# Antibody Fv variants against an IrrE N-terminal-like domain-containing protein from Bacillales

Target: MPNEIKVGGMIYSVVEKEAVIIDDDRNHAGKCNYTECQIELLSSLNPLRKEQTFFHELTHAILYEAGYMYDEHDEDLVDRFAIVAHQVFKDNWSNDVAVDVTMTYGGEEVSRKVHVTGSRL

Starting Fv, numbered sequentially along each chain: VH: QVQLQQSGAEVKKPGESLKISCKGSGYTFTSYYIGWVRQMPGKGLEWMGIINPRNSNTRYSPSFQGQVTISADKSISTAYMQWSSLKASDTAMYYCARDTGGYTEESSGSSVGAFGIWGQGTMVTVSS VL: DIQMTQSPSTLSASVGDRVTITCRASQSDFYYFAWYQQKPGKAPKLLIYQAIFLQSGVPSRFSGSESGTEFTLTISSLQPDDFATYYCQQNLFLRYTFGQGTKLEIK

This is the structural model for those sequences.
């Protein structure tokens, strides 16, 4: 995970914590704090879940910096967007740039990466 | 203290309508999803649906789509489940439960996909 | 909806035993996974979220694990208070599915 990420005109720090708390509730996988410009991730998440949670919180940061108030972020939309955005990033703008090719195969969708060397975020 | 307080037990006849309630307190009601879970006597838990109280967007389990109506009145921090015409097979315990997501004016959190806070349940009995 | 297969349906055990309850998901995707305890006449209580993390206030004798589509709840040393019904649950895109339940009974 990066230590920070630029979102519009702001720089958000990215930190891992043993507990992620909102309203005294410790049952959060991640948190986007707009006042401190900080993304918190639960440190005990496995790596893939942590990456997914990062994209979830990044989506909140993007919406906020795009002018949507905190209470205008539909969590179902955010979650769906973040899952696909995570896949798009992994397939196209990781250390190995990949184009995700999705096919229907035996009644299931099958995705494969086609690697192109040299691109990064 | 975070609580979900449900309305009292109901004894009804087939064909009658019913609306049961789930009132949230101790937290910002519009910041968390409210789910509904049915438990028929002696049976397991069945997810029925979920509502975003901020905008009233709902999602139903396919088994319950068209069978019940889930709604919320955010002005009084209350979610509802409603039947237009009860059947004997609707006899069950009904729980509301809060998803573990949340946000404030300062921050938004992500759900862990679990129900961390449960109401006490509303027993609905439908018999002739 | 995604199917959950929970096993066993009933488990008899003695105080002090180590017990294991298993759930299998029908698909291998980005699921949020939880375990619940329910006693007769009471609402369910969240024990484990994200497959392995203890909810606040849950005794450390409870633990969860995941491997592929298989999820396990373990109680390392049963106490009298642990005799109850246990449910697994998964969530994807705000759609929730519970397992059929495991009734843990005193032997």
């Amino acid at each position: 995970m990066p230590n920070e990420i630029k979102v519009g005109g702001m720089i958000y720090s990215v930190v891992e914590k043993e507990a992620v708390i909102i309203d005294d509730d410790r049952n959060h996988a991640g948190k986007c704090n707009y006042t401190e410009c900080q993304i918190e991730l639960l440190s005990s998440l496995n790596p893939l879940r942590k990456e997914q949670t990062f994209f979830h919180e990044l989506t909140h940061a993007i919406l906020y910096e795009a002018g949507y108030m905190y209470d205008e972020h539909d969590e179902d939309l955010v979650d769906r967007f973040a899952i696909v955005a995570h896949q798009v990033f992994k397939d196209n703008w990781s250390n190995d740039v990949a184009v995700d090719v999705t096919m229907t195969y035996g009644g299931e969708e099958v995705s494969r990466k086609v690697h192109v060397t040299g691109s990064r975020l | 203290q975070v609580q979900l307080q449900q309305s009292g037990a109901e004894v009804k006849k087939p064909g009658e309508s019913l609306k049961i309630s789930c009132k949230g307190s101790g937290y910002t009601f519009t910041s968390y999803y409210i789910g509904w879970v049915r438990q028929m006597p002696g049976k397991g838990l069945e997810w029925m649906g979920i509502i975003n109280p901020r905008n009233s967007n709902t999602r139903y389990s396919p088994s319950f789509q068209g069978q019940v109506t889930i709604s919320a009145d955010k002005s009084i921090s209350t979610a509802y489940m409603q039947w237009s015409s009860l059947k004997a097979s609707d006899t069950a315990m009904y729980y509301c439960a809060r998803d573990t997501g949340g946000y404030t004016e300062e921050s938004s959190g992500s759900s862990v996909g679990a129900f961390g806070i449960w109401g006490q349940g509303t027993m609905v009995t439908v018999s002739s | 909806d995604i199917q959950m297969t929970q096993s066993p349906s009933t488990l008899s055990a003695s105080v002090g035993d180590r017990v294991t309850i298993t759930c299998r998901a029908s698909q291998s995707d980005f699921y949020y996974f939880a375990w619940y305890q329910q006693k007769p006449g009471k609402a369910p209580k969240l024990l484990i979220y994200q497959a392995i993390f203890l909810q606040s206030g849950v005794p450390s004798r409870f633990s969860g694990s995941e491997s592929g589509t298989e999820f396990t709840l373990t109680i390392s040393s049963l106490q009298p208070d642990d005799f109850a019904t246990y449910y697994c649950q998964q969530n994807l895109f705000l759609r929730y599915t519970f397992g059929q339940g495991t009734k843990l009974e005193i032997k």

All structures and binding outcomes here are computer predictions, not measurements.

## Heavy S108→N and V112→F

How would you characterise binding after heavy S108→N and V112→F?

Prediction: Improved over the starting design. Both positions lie in CDR-H3. N108 keeps serine's contacts with target C32, Y34 and H60, while its longer amide adds hydrogen bonds to target H73 and the Y70 backbone. F112 extends valine's packing on target H28 and A29 to N27 and L42. Either gain could be responsible, and this variant becomes the working design.

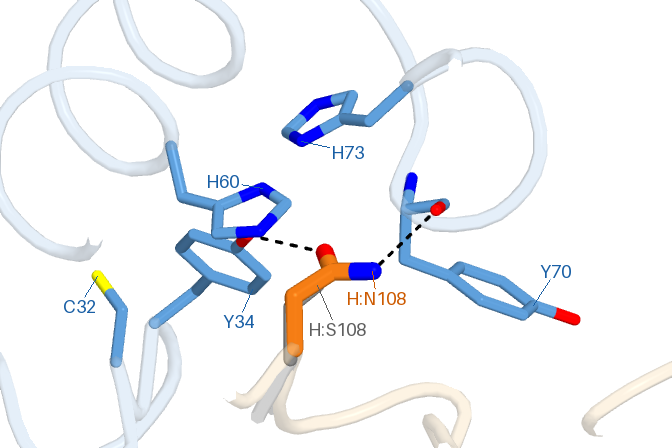
Heavy S108→N near target Y34, Y70 and H73, with the old side chain gray, the new one orange and target residues blue. In every panel, a dashed line is a polar contact in that particular model; the discussion ignores those that don't recur across predictions.

## Heavy E106→L and N108→M

Is the variant with heavy E106→L and N108→M an improvement on the working design?

Prediction: No, a step backward. In CDR-H3, L106 keeps its backbone bond to target Y34 but loses glutamate's packing on T35. M108 still rests on target Y34 and H60, but the amide's hydrogen bonds are gone, suggesting that this site favors a polar side chain.

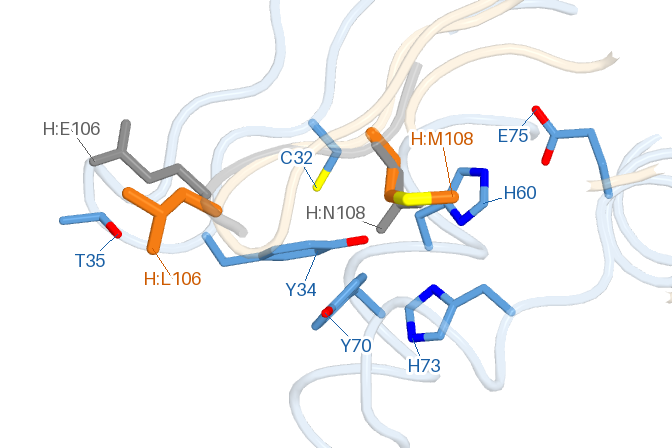
Heavy N108→M and E106→L near target Y34, T35, Y70 and H73.

## Heavy R54→S and T100→G

With heavy R54→S and T100→G, is binding stronger or weaker?

Prediction: Much weaker. In the working design, R54 of CDR-H2 lies against target D71 and hydrogen-bonds to its backbone, while T100 of CDR-H3 touches target N27. Smaller residues may forfeit these contacts, but the variant has no reliable pose to check.

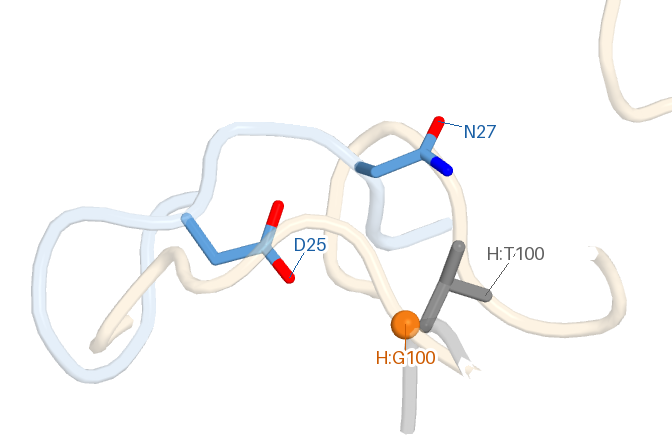
Heavy T100→G near target D25 and N27, overlaid on the earlier design's pose.

## Heavy G101→N and G109→L, light L94→F

What is the verdict on heavy G101→N and G109→L with light L94→F?

Prediction: Detrimental. In CDR-H3, position 101 trades a faint contact with target H28 for one with E75. L109 presses on target I22, H28 and K31, where glycine only brushed the surface. In CDR-L3, F94 adds target E75 to its D76 contact. However, heavy N108 stops packing against target Y70, and heavy F112 leaves N27 and L42, so the extra bulk may displace the loop.

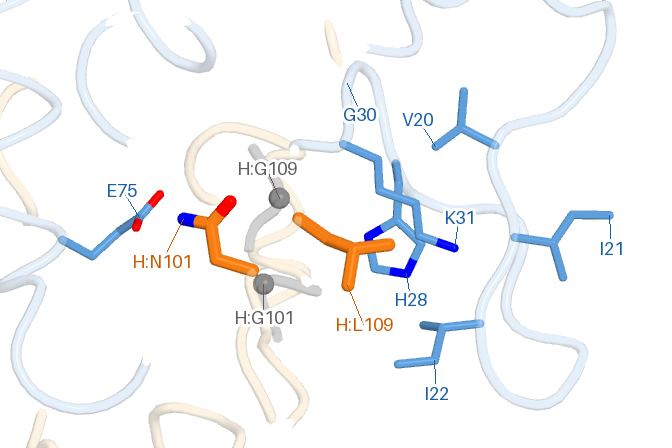
Heavy G109→L and G101→N near target I22, H28, K31 and E75.

## Heavy Y32→N and T100→S

What happens to binding if we introduce heavy Y32→N and T100→S?

Prediction: It decreases. Y32 of CDR-H1 grazes target I22, D23 and D25, whereas asparagine makes no lasting contact. S100 stays against target N27 and gains a bond to its backbone, but heavy N108 loses packing on target Y70. The small losses may outweigh the new bond.

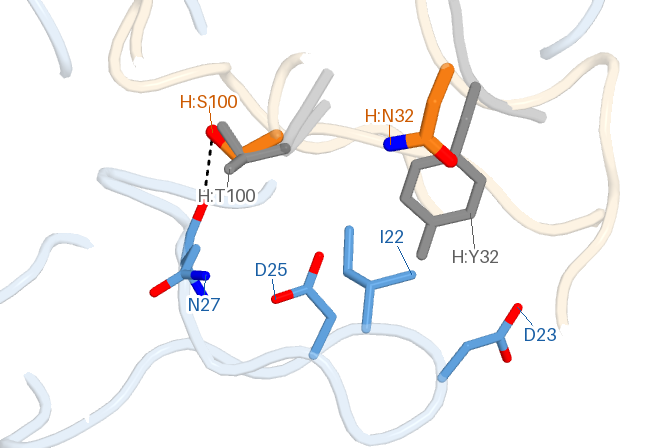
Heavy T100→S and Y32→N near target I22, D23, D25 and N27.

## Heavy F112→L, light L94→I

How does the variant with heavy F112→L and light L94→I compare with the working design?

Prediction: It binds about as well. Heavy L112 keeps target N27, H28 and A29 but no longer reaches L42. Light I94 meets target D76 as leucine did. Both sites seem to tolerate a similar hydrophobic residue, and the working design stands.

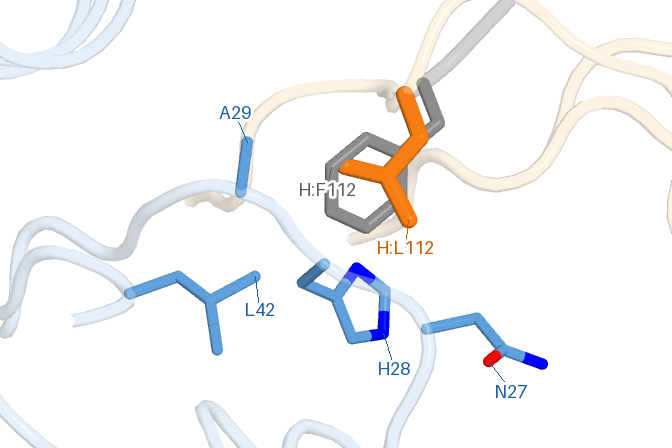
Heavy F112→L near target N27, H28, A29 and L42.

## Heavy R54→H and R98→T

How would you characterise binding after heavy R54→H and R98→T?

Prediction: Greatly impaired. R54 contacts target D71, and R98 of CDR-H3 lightly touches target D25. Removing positive charges beside these acids may be costly, though no dependable pose emerges to support that reading.

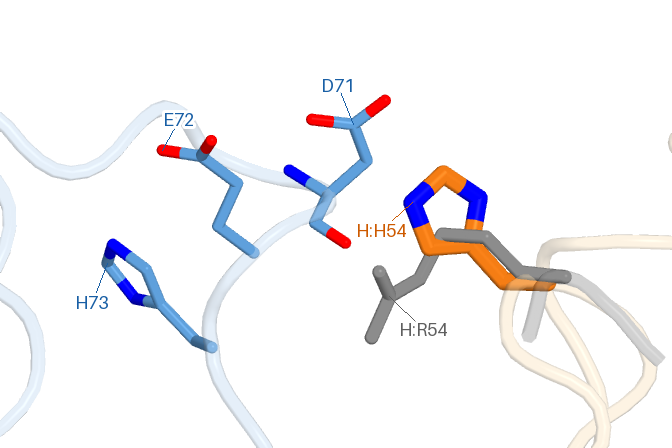
Heavy R54→H near target D71, E72 and H73, overlaid on the earlier design's pose.

## Heavy Y32→P, R98→D, N108→Y and S110→D

Do heavy Y32→P, R98→D, N108→Y and S110→D improve on the working design?

Prediction: No, they set it back. The pose is uncertain, leaving only chemical guesses. D98 and D110 put acids where arginine approached target D25 and serine bonded to target E57. Y108 may crowd asparagine's site between target Y34 and Y70, and P32 removes a ring near target D23.

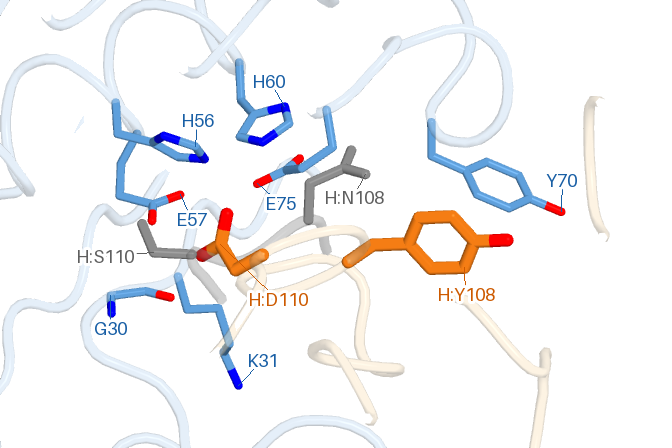
Heavy N108→Y and S110→D near target H56, E57, H60 and Y70, overlaid on the earlier design's pose.

## Heavy S107→R and F112→A

With heavy S107→R and F112→A, is binding stronger or weaker?

Prediction: Far weaker. S107 of CDR-H3 sits against target K31, which could repel an arginine. Alanine probably cannot cover the patch that F112 fills around target H28 and A29. Without a trustworthy pose, neither explanation is confirmed.

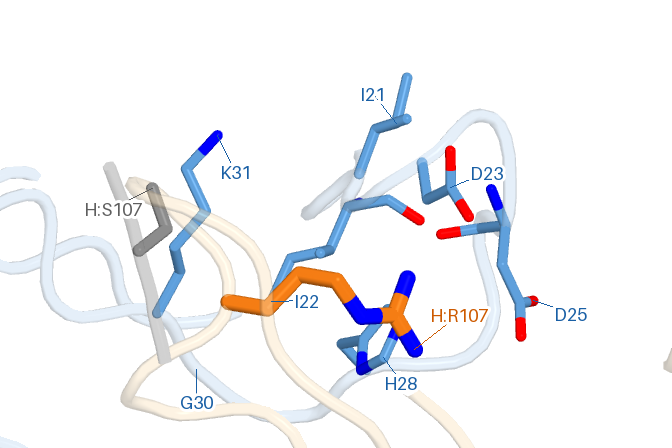
Heavy S107→R near target I22, H28 and K31, overlaid on the earlier design's pose.

## Heavy R54→K and T100→A

What is the verdict on heavy R54→K and T100→A?

Prediction: Strongly detrimental, with no convincing pose. Lysine retains the charge, so arginine's shape and hydrogen bonding at target D71 may matter. Alanine also removes threonine's hydroxyl beside target N27. Serine, histidine and lysine at heavy 54 all accompany large drops, but each comes with a second change.

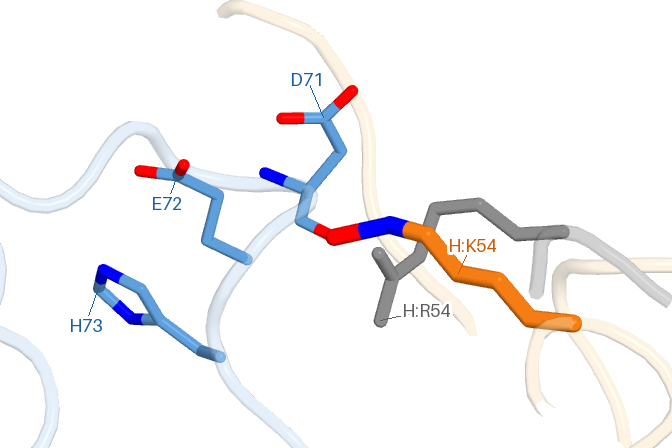
Heavy R54→K near target D71, E72 and H73.

## Heavy S31→R, S110→Y and A114→L, light Y32→F

What happens to binding if we introduce heavy S31→R, S110→Y and A114→L with light Y32→F?

Prediction: It increases. Y110 gives up serine's side-chain bond to target E57 but keeps the backbone one, stays against H56, reaches T53 and hydrogen-bonds to D79. Its ring seems well suited to spanning this helical surface. Heavy R31 in CDR-H1 now grazes target D23, and neighboring heavy Y32 bonds to it. Light F32 in CDR-L1 gains packing on target A29, while heavy 114 in CDR-H3 still lacks a steady contact. All four changes enter the working design, with their shares of the gain unresolved.

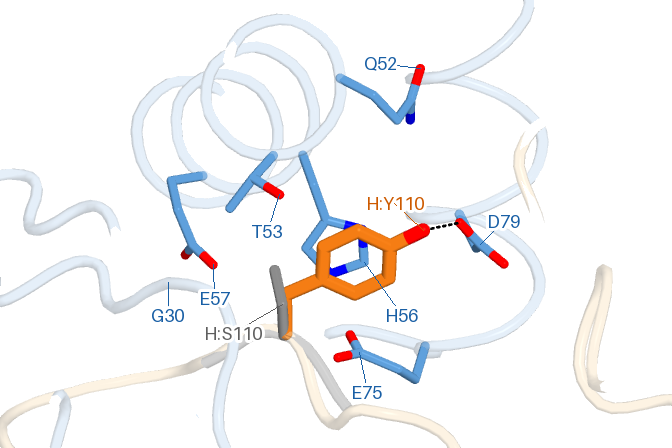
Heavy S110→Y near target T53, H56, E57 and D79.

## Heavy R31→H, E105→F and N108→Q

How does the variant with heavy R31→H, E105→F and N108→Q compare with the working design?

Prediction: It binds far more weakly. H31 gains a hydrogen bond to target D23 as heavy Y32 loses one. F105 in CDR-H3 meets target Y70 as glutamate did. Q108 keeps the bond to the target Y70 backbone but loses those to Y34 and H73, perhaps because its amide extends too far. The contacts do not fully explain so large a drop.

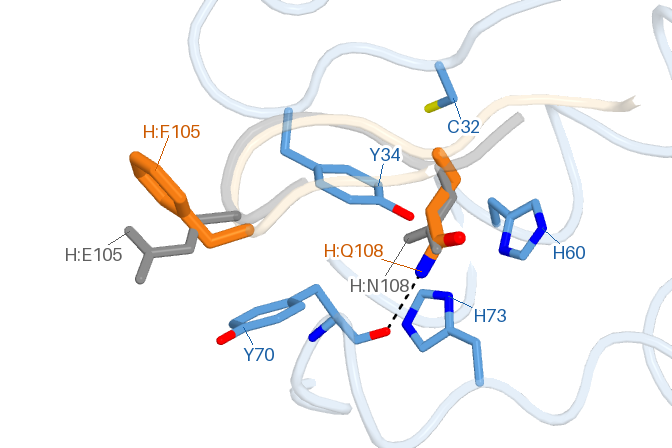
Heavy N108→Q and E105→F near target Y34, H60, Y70 and H73.

## Heavy N108→S and Y110→S

How would you characterise binding after heavy N108→S and Y110→S?

Prediction: Impaired. Both positions return to their starting serines. S108 loses target Y70 and H73, and S110 regains its side-chain bond to target E57 but loses T53 and D79. The main backbone bonds survive, suggesting that the larger side chains contribute as a pair, though not how much each gives.

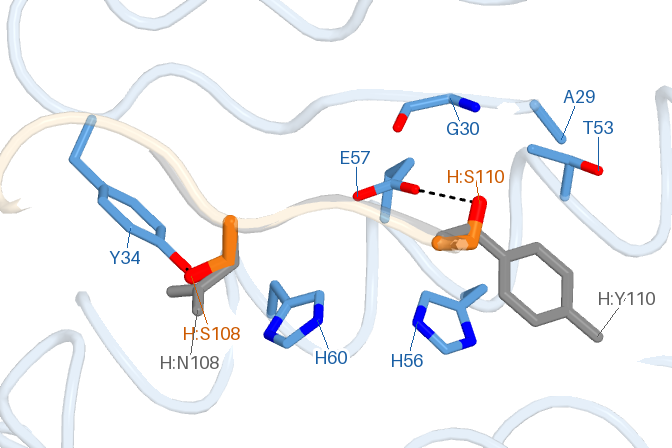
Heavy N108→S and Y110→S near target Y34, T53, H56, E57 and H60.

## Heavy N52→D, light F30→H and F93→Y

Do heavy N52→D with light F30→H and F93→Y improve on the working design?

Prediction: Yes, they do. Light H30 in CDR-L1 keeps target Q52 and I83, drops Q87 and adds a backbone bond to Q52. Light Y93 in CDR-L3 keeps its packing on target D79, R80 and I83 and adds a backbone bond to D79. Both bonds use the binder's main chain, so the new rings may help by shifting the loops. Heavy 52 in CDR-H2 has no steady contact before or after. The heavy chain loses some contacts with target D23, D25 and E75, yet all three changes carry forward.

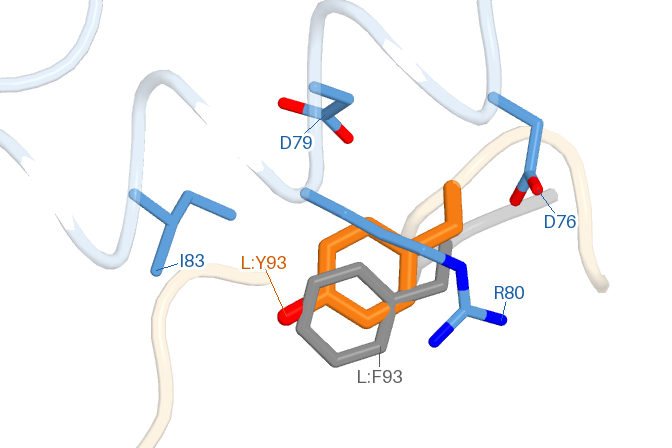
Light F93→Y near target D76, D79, R80 and I83.

## Heavy T104→S, light D29→N

With heavy T104→S and light D29→N, is binding stronger or weaker?

Prediction: Weaker. Heavy 104 in CDR-H3 skims target I22, D23 and Y70 either way. Light 29 in CDR-L1 loses its charge and its faint contact with target R49. Light H30 also leaves target I83, and light Y93 loses its bond to D79, so the light chain may sit less snugly.

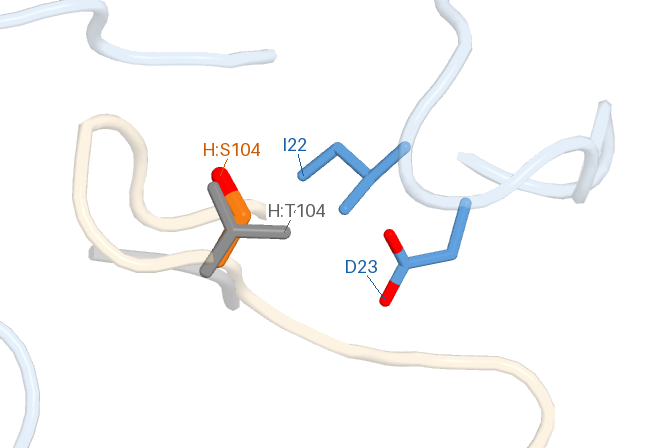
Heavy T104→S near target I22 and D23.

## The resulting design

Which design comes out best?

It combines heavy S31→R, N52→D, S108→N, S110→Y, V112→F and A114→L with light F30→H, Y32→F and F93→Y. It is predicted to bind far better than the start, with moderate confidence in its interface.

Final sequence: VH: QVQLQQSGAEVKKPGESLKISCKGSGYTFTRYYIGWVRQMPGKGLEWMGIIDPRNSNTRYSPSFQGQVTISADKSISTAYMQWSSLKASDTAMYYCARDTGGYTEESNGYSFGLFGIWGQGTMVTVSS VL: DIQMTQSPSTLSASVGDRVTITCRASQSDHYFFAWYQQKPGKAPKLLIYQAIFLQSGVPSRFSGSESGTEFTLTISSLQPDDFATYYCQQNLYLRYTFGQGTKLEIK

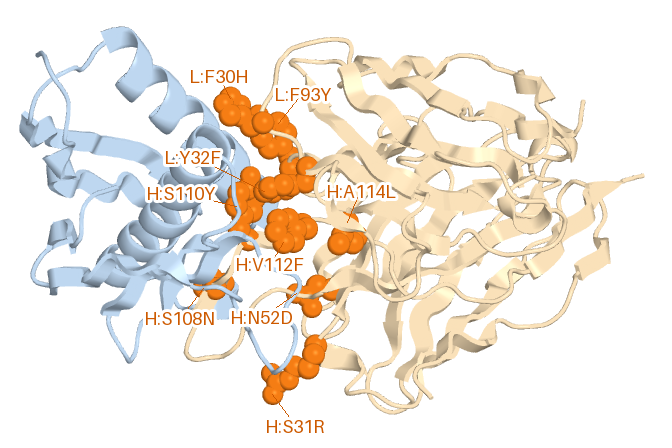
The final complex, with the target pale blue, the binder pale orange and side chains that differ from the start as orange spheres.

## What does this target want from a binder?

The predictions favor a CDR-H3 that bonds backbone to backbone with target A29, G30, C32 and Y34. Along it, they favor asparagine at heavy 108 for hydrogen bonding, tyrosine at heavy 110 to reach target D79, and a sizeable hydrophobic residue at heavy 112. Rings at light 30 and 93 cover target Q52, R80 and I83, while heavy R31 and R59 form salt bridges with target D23 and D76.

The predictions disfavor replacing heavy R54, although it has no clear contact in the final model, and shrinking heavy T100, which there bonds to target D25 and H28. They also discourage bulk at heavy 101 and 109, arginine at 107, longer side chains at 108, acids at 98 and 110, and alanine at 112. Each of these preferences is inferred from changes made in combination.